The target is a winged helix-turn-helix transcriptional regulator from Micromonosporaceae, or possibly one domain of it.

Target sequence: MHSFQRVYDAVRLCGHRWSLEILTALQQGQPMRFTDLLHTISPAPSSKSLNEALRRLQEHGLVGHVEGTEGSRYALTEAGEELLPVLMSFLADLGQWLDTYGDETSQPSANNRTRP

Starting nanobody, numbered sequentially along the chain: QVQLQESGGGLVQAGGSLRLSCAASGRTSSLKIAGWFRQAPGKEREFVAAVLVRGRAPYNADSVKGRFTISRDNAKNTVSLQMNSLKPEDTAVYYCAAVESNTFSESNVDYWGQGTQVTVSS

A model of the two together, with the target as the first chain:
Amino acid sequence: MHSFQRVYDAVRLCGHRWSLEILTALQQGQPMRFTDLLHTISPAPSSKSLNEALRRLQEHGLVGHVEGTEGSRYALTEAGEELLPVLMSFLADLGQWLDTYGDETSQPSANNRTRP
Amino acid sequence: QVQLQESGGGLVQAGGSLRLSCAASGRTSSLKIAGWFRQAPGKEREFVAAVLVRGRAPYNADSVKGRFTISRDNAKNTVSLQMNSLKPEDTAVYYCAAVESNTFSESNVDYWGQGTQVTVSS
Repeated sequence: MHSFQRVYDAVRLCGHRWSLEILTALQQGQPMRFTDLLHTISPAPSSKSLNEALRRLQEHGLVGHVEGTEGSRYALTEAGEELLPVLMSFLADLGQWLDTYGDETSQPSANNRTRP
Repeated sequence: QVQLQESGGGLVQAGGSLRLSCAASGRTSSLKIAGWFRQAPGKEREFVAAVLVRGRAPYNADSVKGRFTISRDNAKNTVSLQMNSLKPEDTAVYYCAAVESNTFSESNVDYWGQGTQVTVSS
């Protein structure tokens, strides 16, 4: 088995701009309007960037899309709901690692992510 | 492949309550989102409520928010709509709908029920 390809694909999906922010915002359990997501995420993404990220998450089956009379709303699918605790556990462990080693390990750059 | 059957419609006074049920049969394991649309006489069919078959995210149209509650019983393959504080403008034929994809919209519905009449008298 070329055993890391599926893992690389999953990490790449979760590491795309805005993916973590969207998944985290949707964990609150209520479907959110596009504008609700736009205002919840800080710094705010552009509308184009948010739409592209939502489409990517939908295409990969992590986000569901319901169109109502008042517009679209988004919520986690079962797959998204099951993925999120895995991500949160990983991020917590990474945070602890960074608390221990973050000042001692070089970081590639001090760049801030500037694109929404 | 999948057949949807509504029940629970009828006549009720304004302020009253009704509970609609939608039973799914056939290859139901492929369904991802289920919900309800309604069509009043002379009007276009409109979204009412939806729920992920597996998940916690119920969605209600603004016009029914706080009055209608959608729920599911996966053991019985049913989706129900509890309708409280009914108004004459809720009078319509209510249709159960289901999709196999992650998008629930009128144009994307894979399976429709036959419809059940709800009439709310003033």

All structures and binding changes here are computed predictions, not measurements.

The first variant makes the change S105H in the binder's CDR3, where Ser105 rests against the target's Glu67. Predicted affinity decreases relative to the parent sequence, for now the starting nanobody. No reliable binding pose emerges, so crowding by the histidine ring is only a guess.

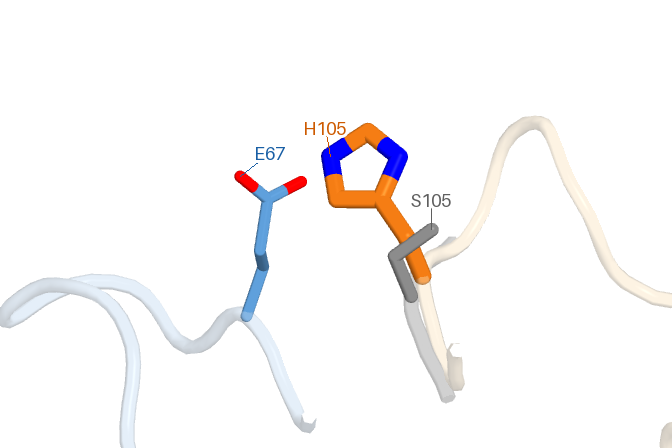
S105H near the target's Glu67, with the old side chain in gray, the new one in orange and target residues in blue. In every panel, a dashed line is a polar contact in that particular model; a bond that most other predictions lack is treated as absent in the text.

S105L replaces the same serine with leucine. After this change, the binder is predicted to hold the target far more loosely than the parent does. Again the pose is uncertain. A bulky hydrophobic group may be a poor neighbor for Glu67's carboxylate, and the serine stays.

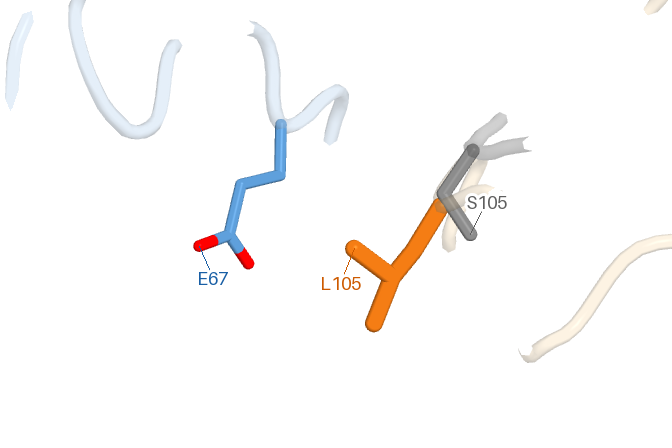
S105L beside the target's Glu67.

A50I, R56S and Y59V come together in CDR2. In the parent, Ala50 touches the target's Val66, Arg56 forms a salt bridge with Glu81, and Tyr59 lies against Pro31, Val66 and Arg73. This variant is expected to lose much of its affinity, and it has no dependable pose. Added bulk, a lost charge pair and a missing ring could each contribute.

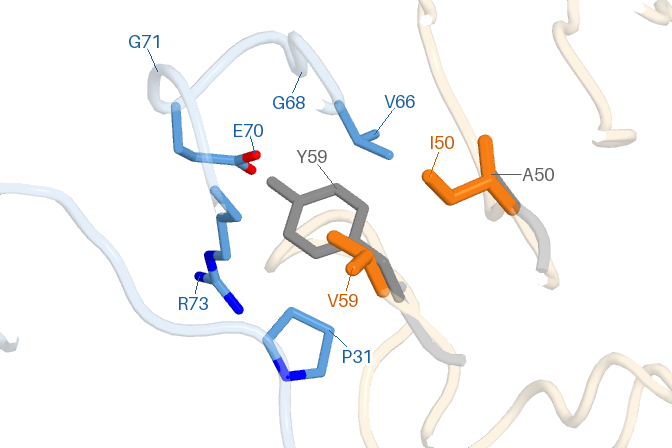
Y59V and A50I overlaid on the parent's pose, near the target's Pro31, Val66 and Arg73.

The next variant combines G55T, Y59T and F104G. The binder's Gly55 has no steady contact, and Tyr59 covers the patch just described. Phe104 leans on the target's Val66 while its backbone hydrogen bonds to those of His65 and Glu67. The predicted outcome, compared with the parent, is a large loss. The complex cannot be modelled with confidence, perhaps because both rings around Val66 disappear at once.

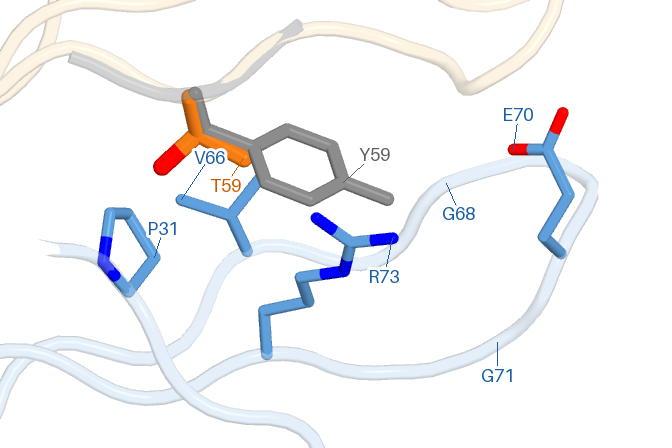
Y59T overlaid on the parent's pose, near the target's Pro31, Val66 and Arg73.

R54W, Y59H and F104Y put new rings at those two positions and at the binder's Arg54, which contacts the target's Glu78. Computed affinity falls far below the parent's, with no trustworthy pose. Simply having aromatic side chains here seems insufficient, though no single change can be blamed.

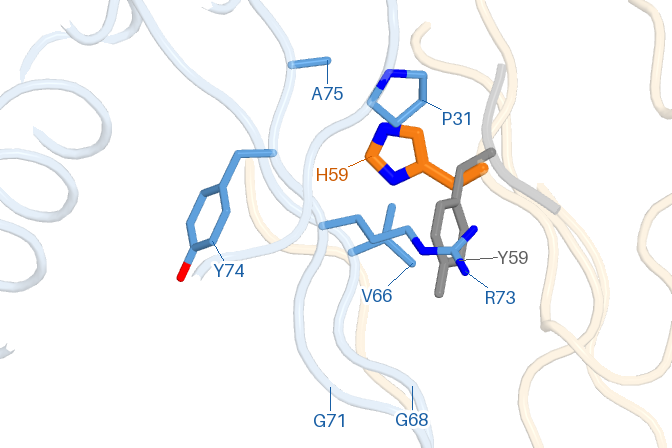
Y59H with the target's Pro31, Val66, Arg73 and their neighbors.

F104L alone swaps the binder's ring on Val66 for a smaller aliphatic side chain. The binder is now predicted to grip the target more tightly than the parent does. Leu104 keeps the backbone hydrogen bonds to His65 and Glu67, although it no longer packs on Val66. Elsewhere, the backbone of the binder's Asn60 gains a hydrogen bond to the target's Arg73. Leucine may let the binder settle more comfortably against this strand of the target. The variant becomes the parent sequence.

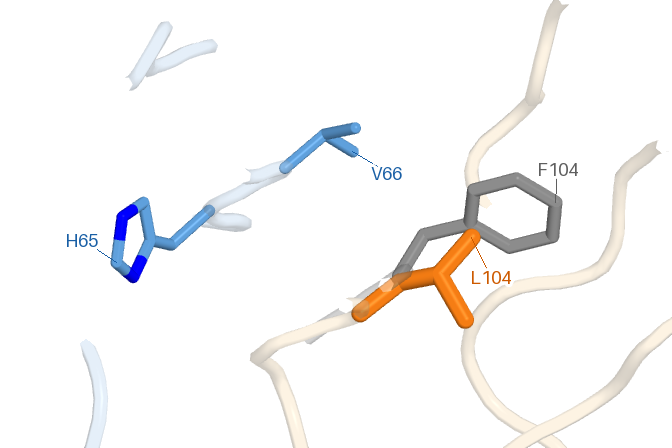
F104L beside the target's His65 and Val66.

N102Y, T103E and V109L all fall in CDR3. In the current parent, Asn102 hydrogen bonds to the backbone of the target's Gln58 and pairs backbone to backbone with His65. Thr103 hydrogen bonds to Gln58 and His65 and packs on the latter, while Val109 has no steady contact. This variant is expected to gain affinity.

Tyr102 keeps the backbone pairing and gives up the bond to Gln58, packing instead on the target's Gly61 and Thr77. Glu103 rests on His65 without the threonine's hydrogen bonds, close to the like charge of Glu67, and Leu109 stays out of contact. The binder's Ile33 and Leu104 now touch Val66, while its Leu52 leaves Gly64. The added packing plausibly outweighs the lost polar contacts, and all three changes enter the parent sequence.

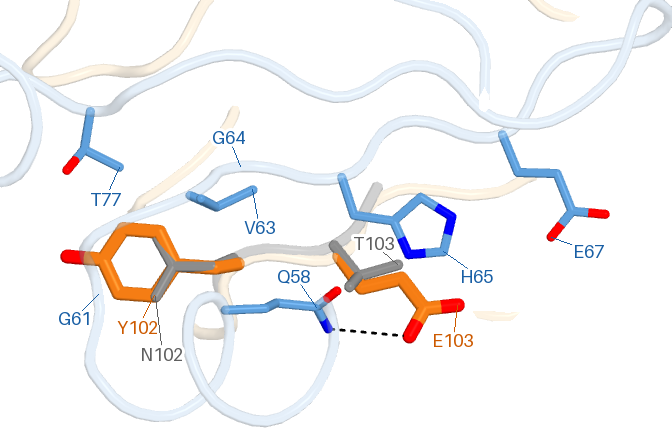
N102Y and T103E near the target's Gln58, Gly61, His65, Glu67 and Thr77.

G55R adds a long, positive side chain in CDR2, where Gly55 only grazes the target's Thr77 and Glu78. Against the parent, the computed result is a large loss. Arg55 hydrogen bonds to the backbones of Gly29 and Leu76, packs on Leu76, Thr77 and Glu81, and forms a salt bridge with Glu81. However, the binder's Arg56 loses its own hold on Glu81, and Arg54 loses a backbone hydrogen bond with Glu78. The new contacts appear to come at the cost of a better loop arrangement.

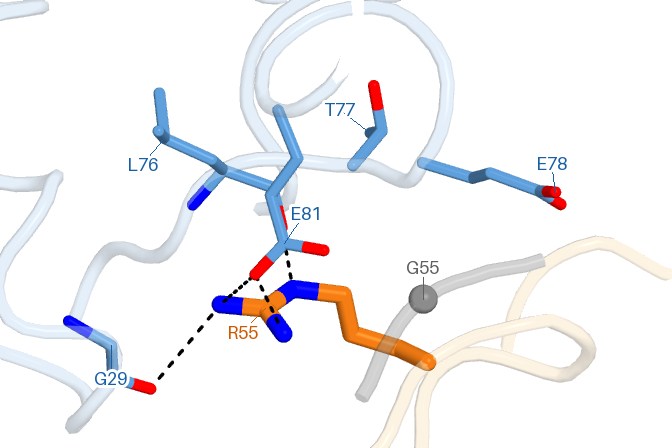
G55R among the target's Gly29, Leu76, Thr77, Glu78 and Glu81.

E103T restores the binder's threonine, removing the glutamate that sits on His65 near the target's Glu67. Predicted affinity roughly matches the parent's. Thr103 regains a hydrogen bond to His65 and avoids the like charge, but the binder's Ile33 slips off Val66. Glu103 is kept, although it seems unnecessary for the earlier gain. That leaves Tyr102 as the likeliest contributor, without separating it from Leu109.

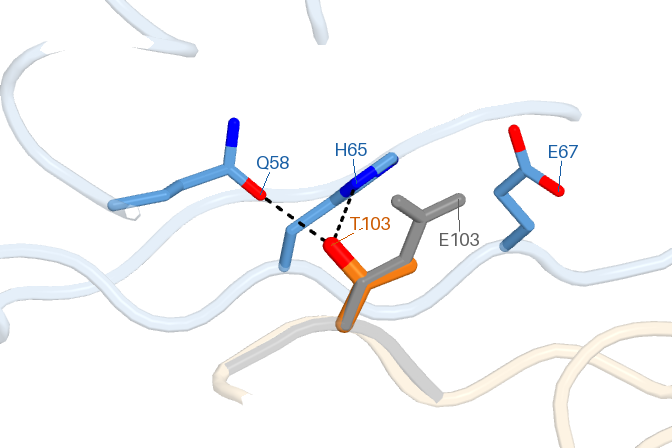
E103T near the target's Gln58, His65 and Glu67.

R54I, Y59W and L104D alter three contact residues of the binder. In this parent, Arg54 holds the target's Glu78 through a salt bridge and a backbone hydrogen bond. Tyr59 packs on Pro31, Val66, Arg73, Tyr74 and Ala75 and hydrogen bonds to the backbones of Gly64 and Ala75, while Leu104 touches Val66. The modelled hold becomes far looser than the parent's, and no clear pose is found. Placing aspartate beside hydrophobic Val66 could be costly, as could losing the arginine's charge or the tyrosine's hydroxyl.

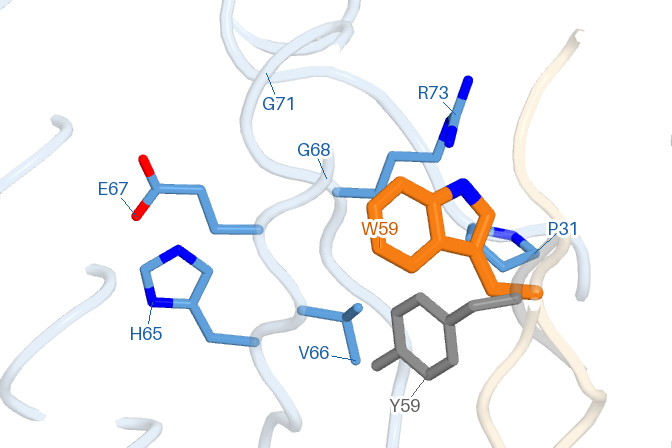
Y59W overlaid on the parent's pose, near the target's Pro31, Val66 and Arg73.

G55N, P58A and S105I change the binder's Gly55, which skims Thr77 and Glu78, its Pro58, which skims Pro31, and its Ser105, which rests on Glu67. The variant is predicted to lose affinity. Ala58 and Ile105 touch what their predecessors did, and the binder's Glu103 gains contacts with Gln58 and His65. Asn55 packs on Glu78 and hydrogen bonds to Glu81 and the Leu76 backbone. As with G55R, however, Arg54 loses its backbone bond and Arg56 its salt bridge. This repeat casts suspicion on position 55, though the other changes may matter too.

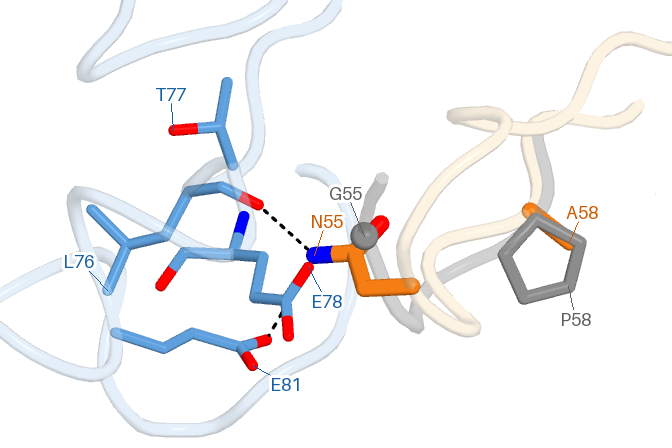
G55N and P58A, with the target's Leu76, Thr77, Glu78 and Glu81.

L109I changes a CDR3 residue that makes no lasting contact with the target. Compared with the parent, the predicted outcome is a wash. Isoleucine also stays clear of the target, so the similar result is unsurprising. Leu109 remains.

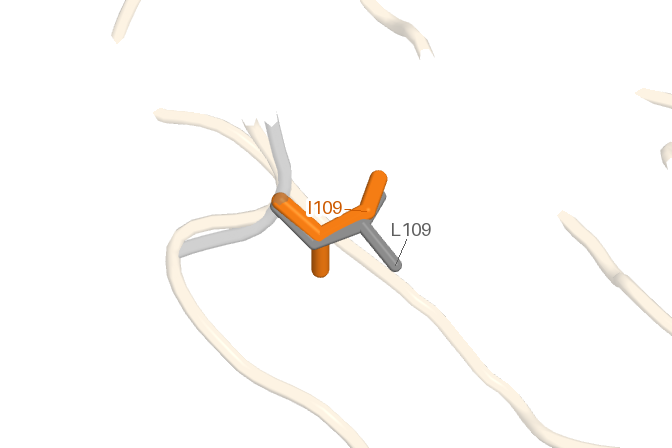
L109I, with no target residue close enough to be drawn.

L104H puts a polar ring where the binder's leucine touches Val66 and pairs its backbone with His65 and Glu67. Computed affinity drops steeply from the parent's, and the pose becomes uncertain. Since leucine also outperforms phenylalanine, the site seems to prefer a moderately sized, nonpolar side chain.

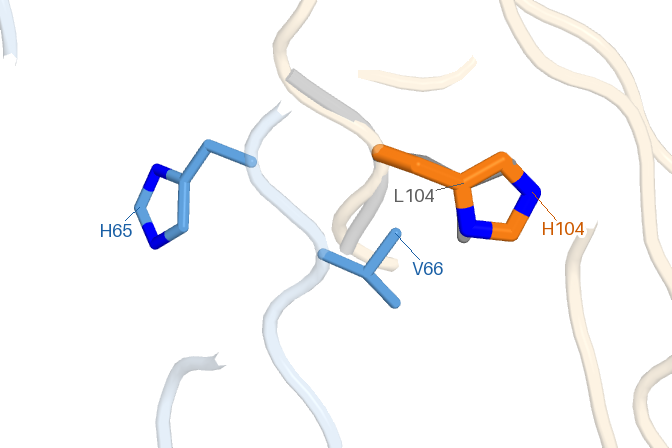
L104H beside the target's His65 and Val66.

A50V enlarges the binder's Ala50, which sits against the target's Val66. Afterward, the binder is expected to hold on far more loosely than the parent does. No convincing pose remains. There is probably little room beyond alanine's methyl group, which would also fit the earlier variant containing A50I.

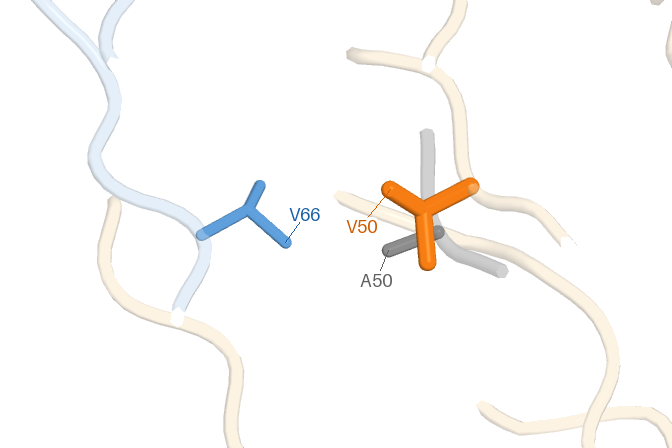
A50V facing the target's Val66.

R54F, Y59N and Y102F remove the binder's charge at Glu78, its ring on the Pro31 and Val66 patch, and the hydroxyl of the tyrosine lying on Gly61 and Thr77. This variant is predicted to lose a great deal of affinity, and its pose is unresolved. Every variant replacing Tyr59 has fared badly, which suggests that it matters, but each carries other changes too.

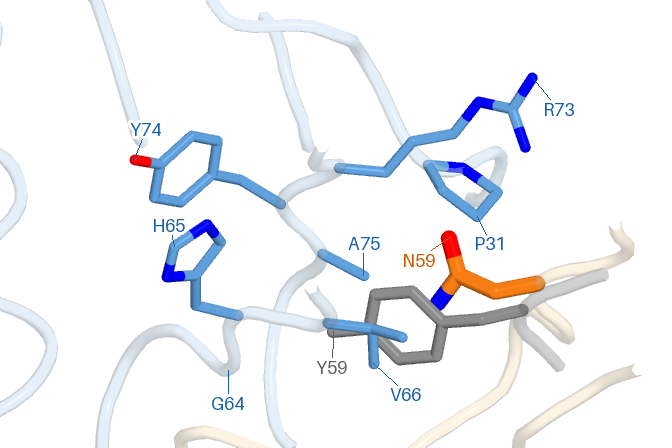
Y59N with the target's Pro31, Gly64, Val66, Arg73 and Ala75.

G55S places just a small polar side chain at the binder's glycine near Thr77 and Glu78. The modelled outcome is a large loss relative to the parent. Ser55 hydrogen bonds to the target's Leu76 backbone, and the binder's Leu52 regains contact with Gly64. Once more, Arg54 loses its backbone bond to Glu78 and Arg56 lets go of Glu81. Since even serine does this, the loop probably needs glycine's backbone freedom or its lack of a side chain.

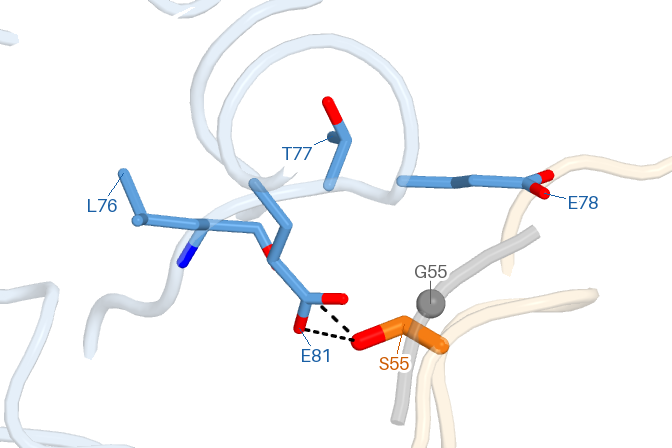
G55S near the target's Leu76, Thr77, Glu78 and Glu81.

R54T shortens and neutralizes the binder's arginine that pairs with Glu78 through both side chain and backbone. Predicted affinity decreases relative to the parent. Thr54 hardly reaches Glu78, and Arg56 now packs there. The binder's Tyr59 trades its hydrogen bond to Gly64 for one to Arg73, Tyr102 picks up Gly64, and Ile33 and Ala57 lose Val66 and Pro31, respectively. This reshuffling apparently fails to replace the arginine's grip.

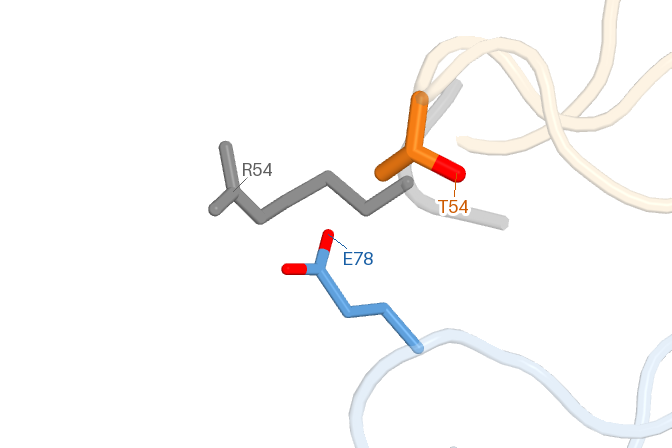
R54T beside the target's Glu78.

S105E introduces a negative charge where the binder's serine touches the target's Glu67. The computed hold is looser than the parent's. Glu105 still packs on Glu67, so repulsion between the carboxylates is a likely cost. Size may matter as well, since every replacement tried here is larger than serine and none improves on it.

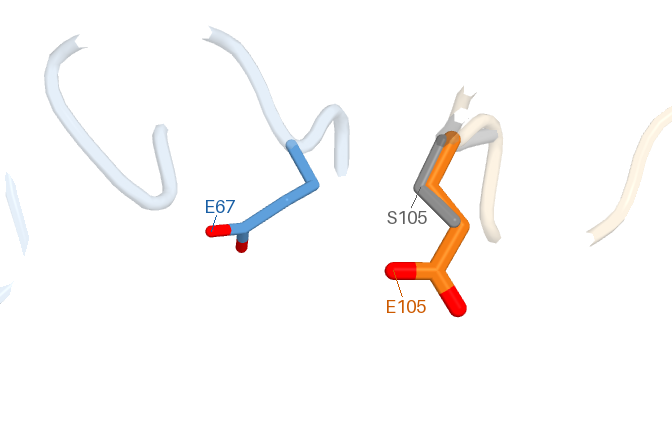
S105E beside the target's Glu67.

The best design overall carries N102Y, T103E, F104L and V109L. It is predicted to bind far better than the starting nanobody, with a confidently modelled interface.

Final sequence: QVQLQESGGGLVQAGGSLRLSCAASGRTSSLKIAGWFRQAPGKEREFVAAVLVRGRAPYNADSVKGRFTISRDNAKNTVSLQMNSLKPEDTAVYYCAAVESYELSESNLDYWGQGTQVTVSS

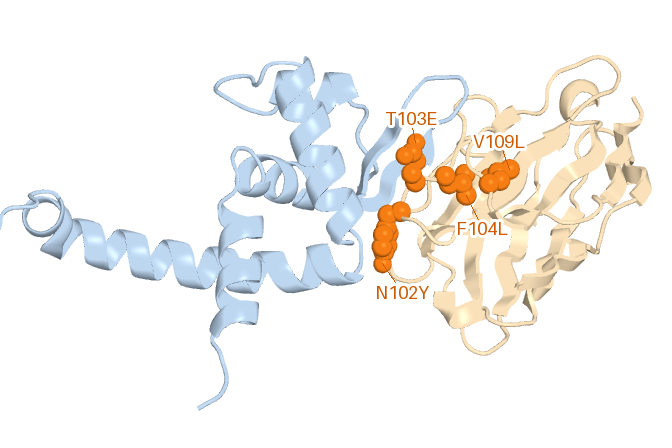
The whole final complex, with the target in pale blue, the binder in pale orange and side chains that differ from the start as orange spheres.

The predictions favor a binder that pairs its CDR3 backbone with the target's His65 and Glu67 and surrounds Val66 with well-fitting hydrophobic groups. Here those are Ile33, Phe47, Ala50, Tyr59 and Leu104. Position 50 appears to need a very small side chain, and position 104 does better with leucine than with the rings tried. Tyrosines at 59 and 102 offer broad packing, although neither is tested alone.

Around this core, the favored design keeps Arg54 and Arg56 opposite the target's Glu78 and Glu81, with Gly55 between them. Its framework Asp62, never varied, forms salt bridges with the target's Arg33 and Arg73. Binder position 103 accepts glutamate or threonine, and 109 accepts leucine or isoleucine. The predictions argue against enlarging Ala50, replacing Gly55, shortening and neutralizing Arg54, putting a polar ring at 104, or adding bulk or negative charge at 105.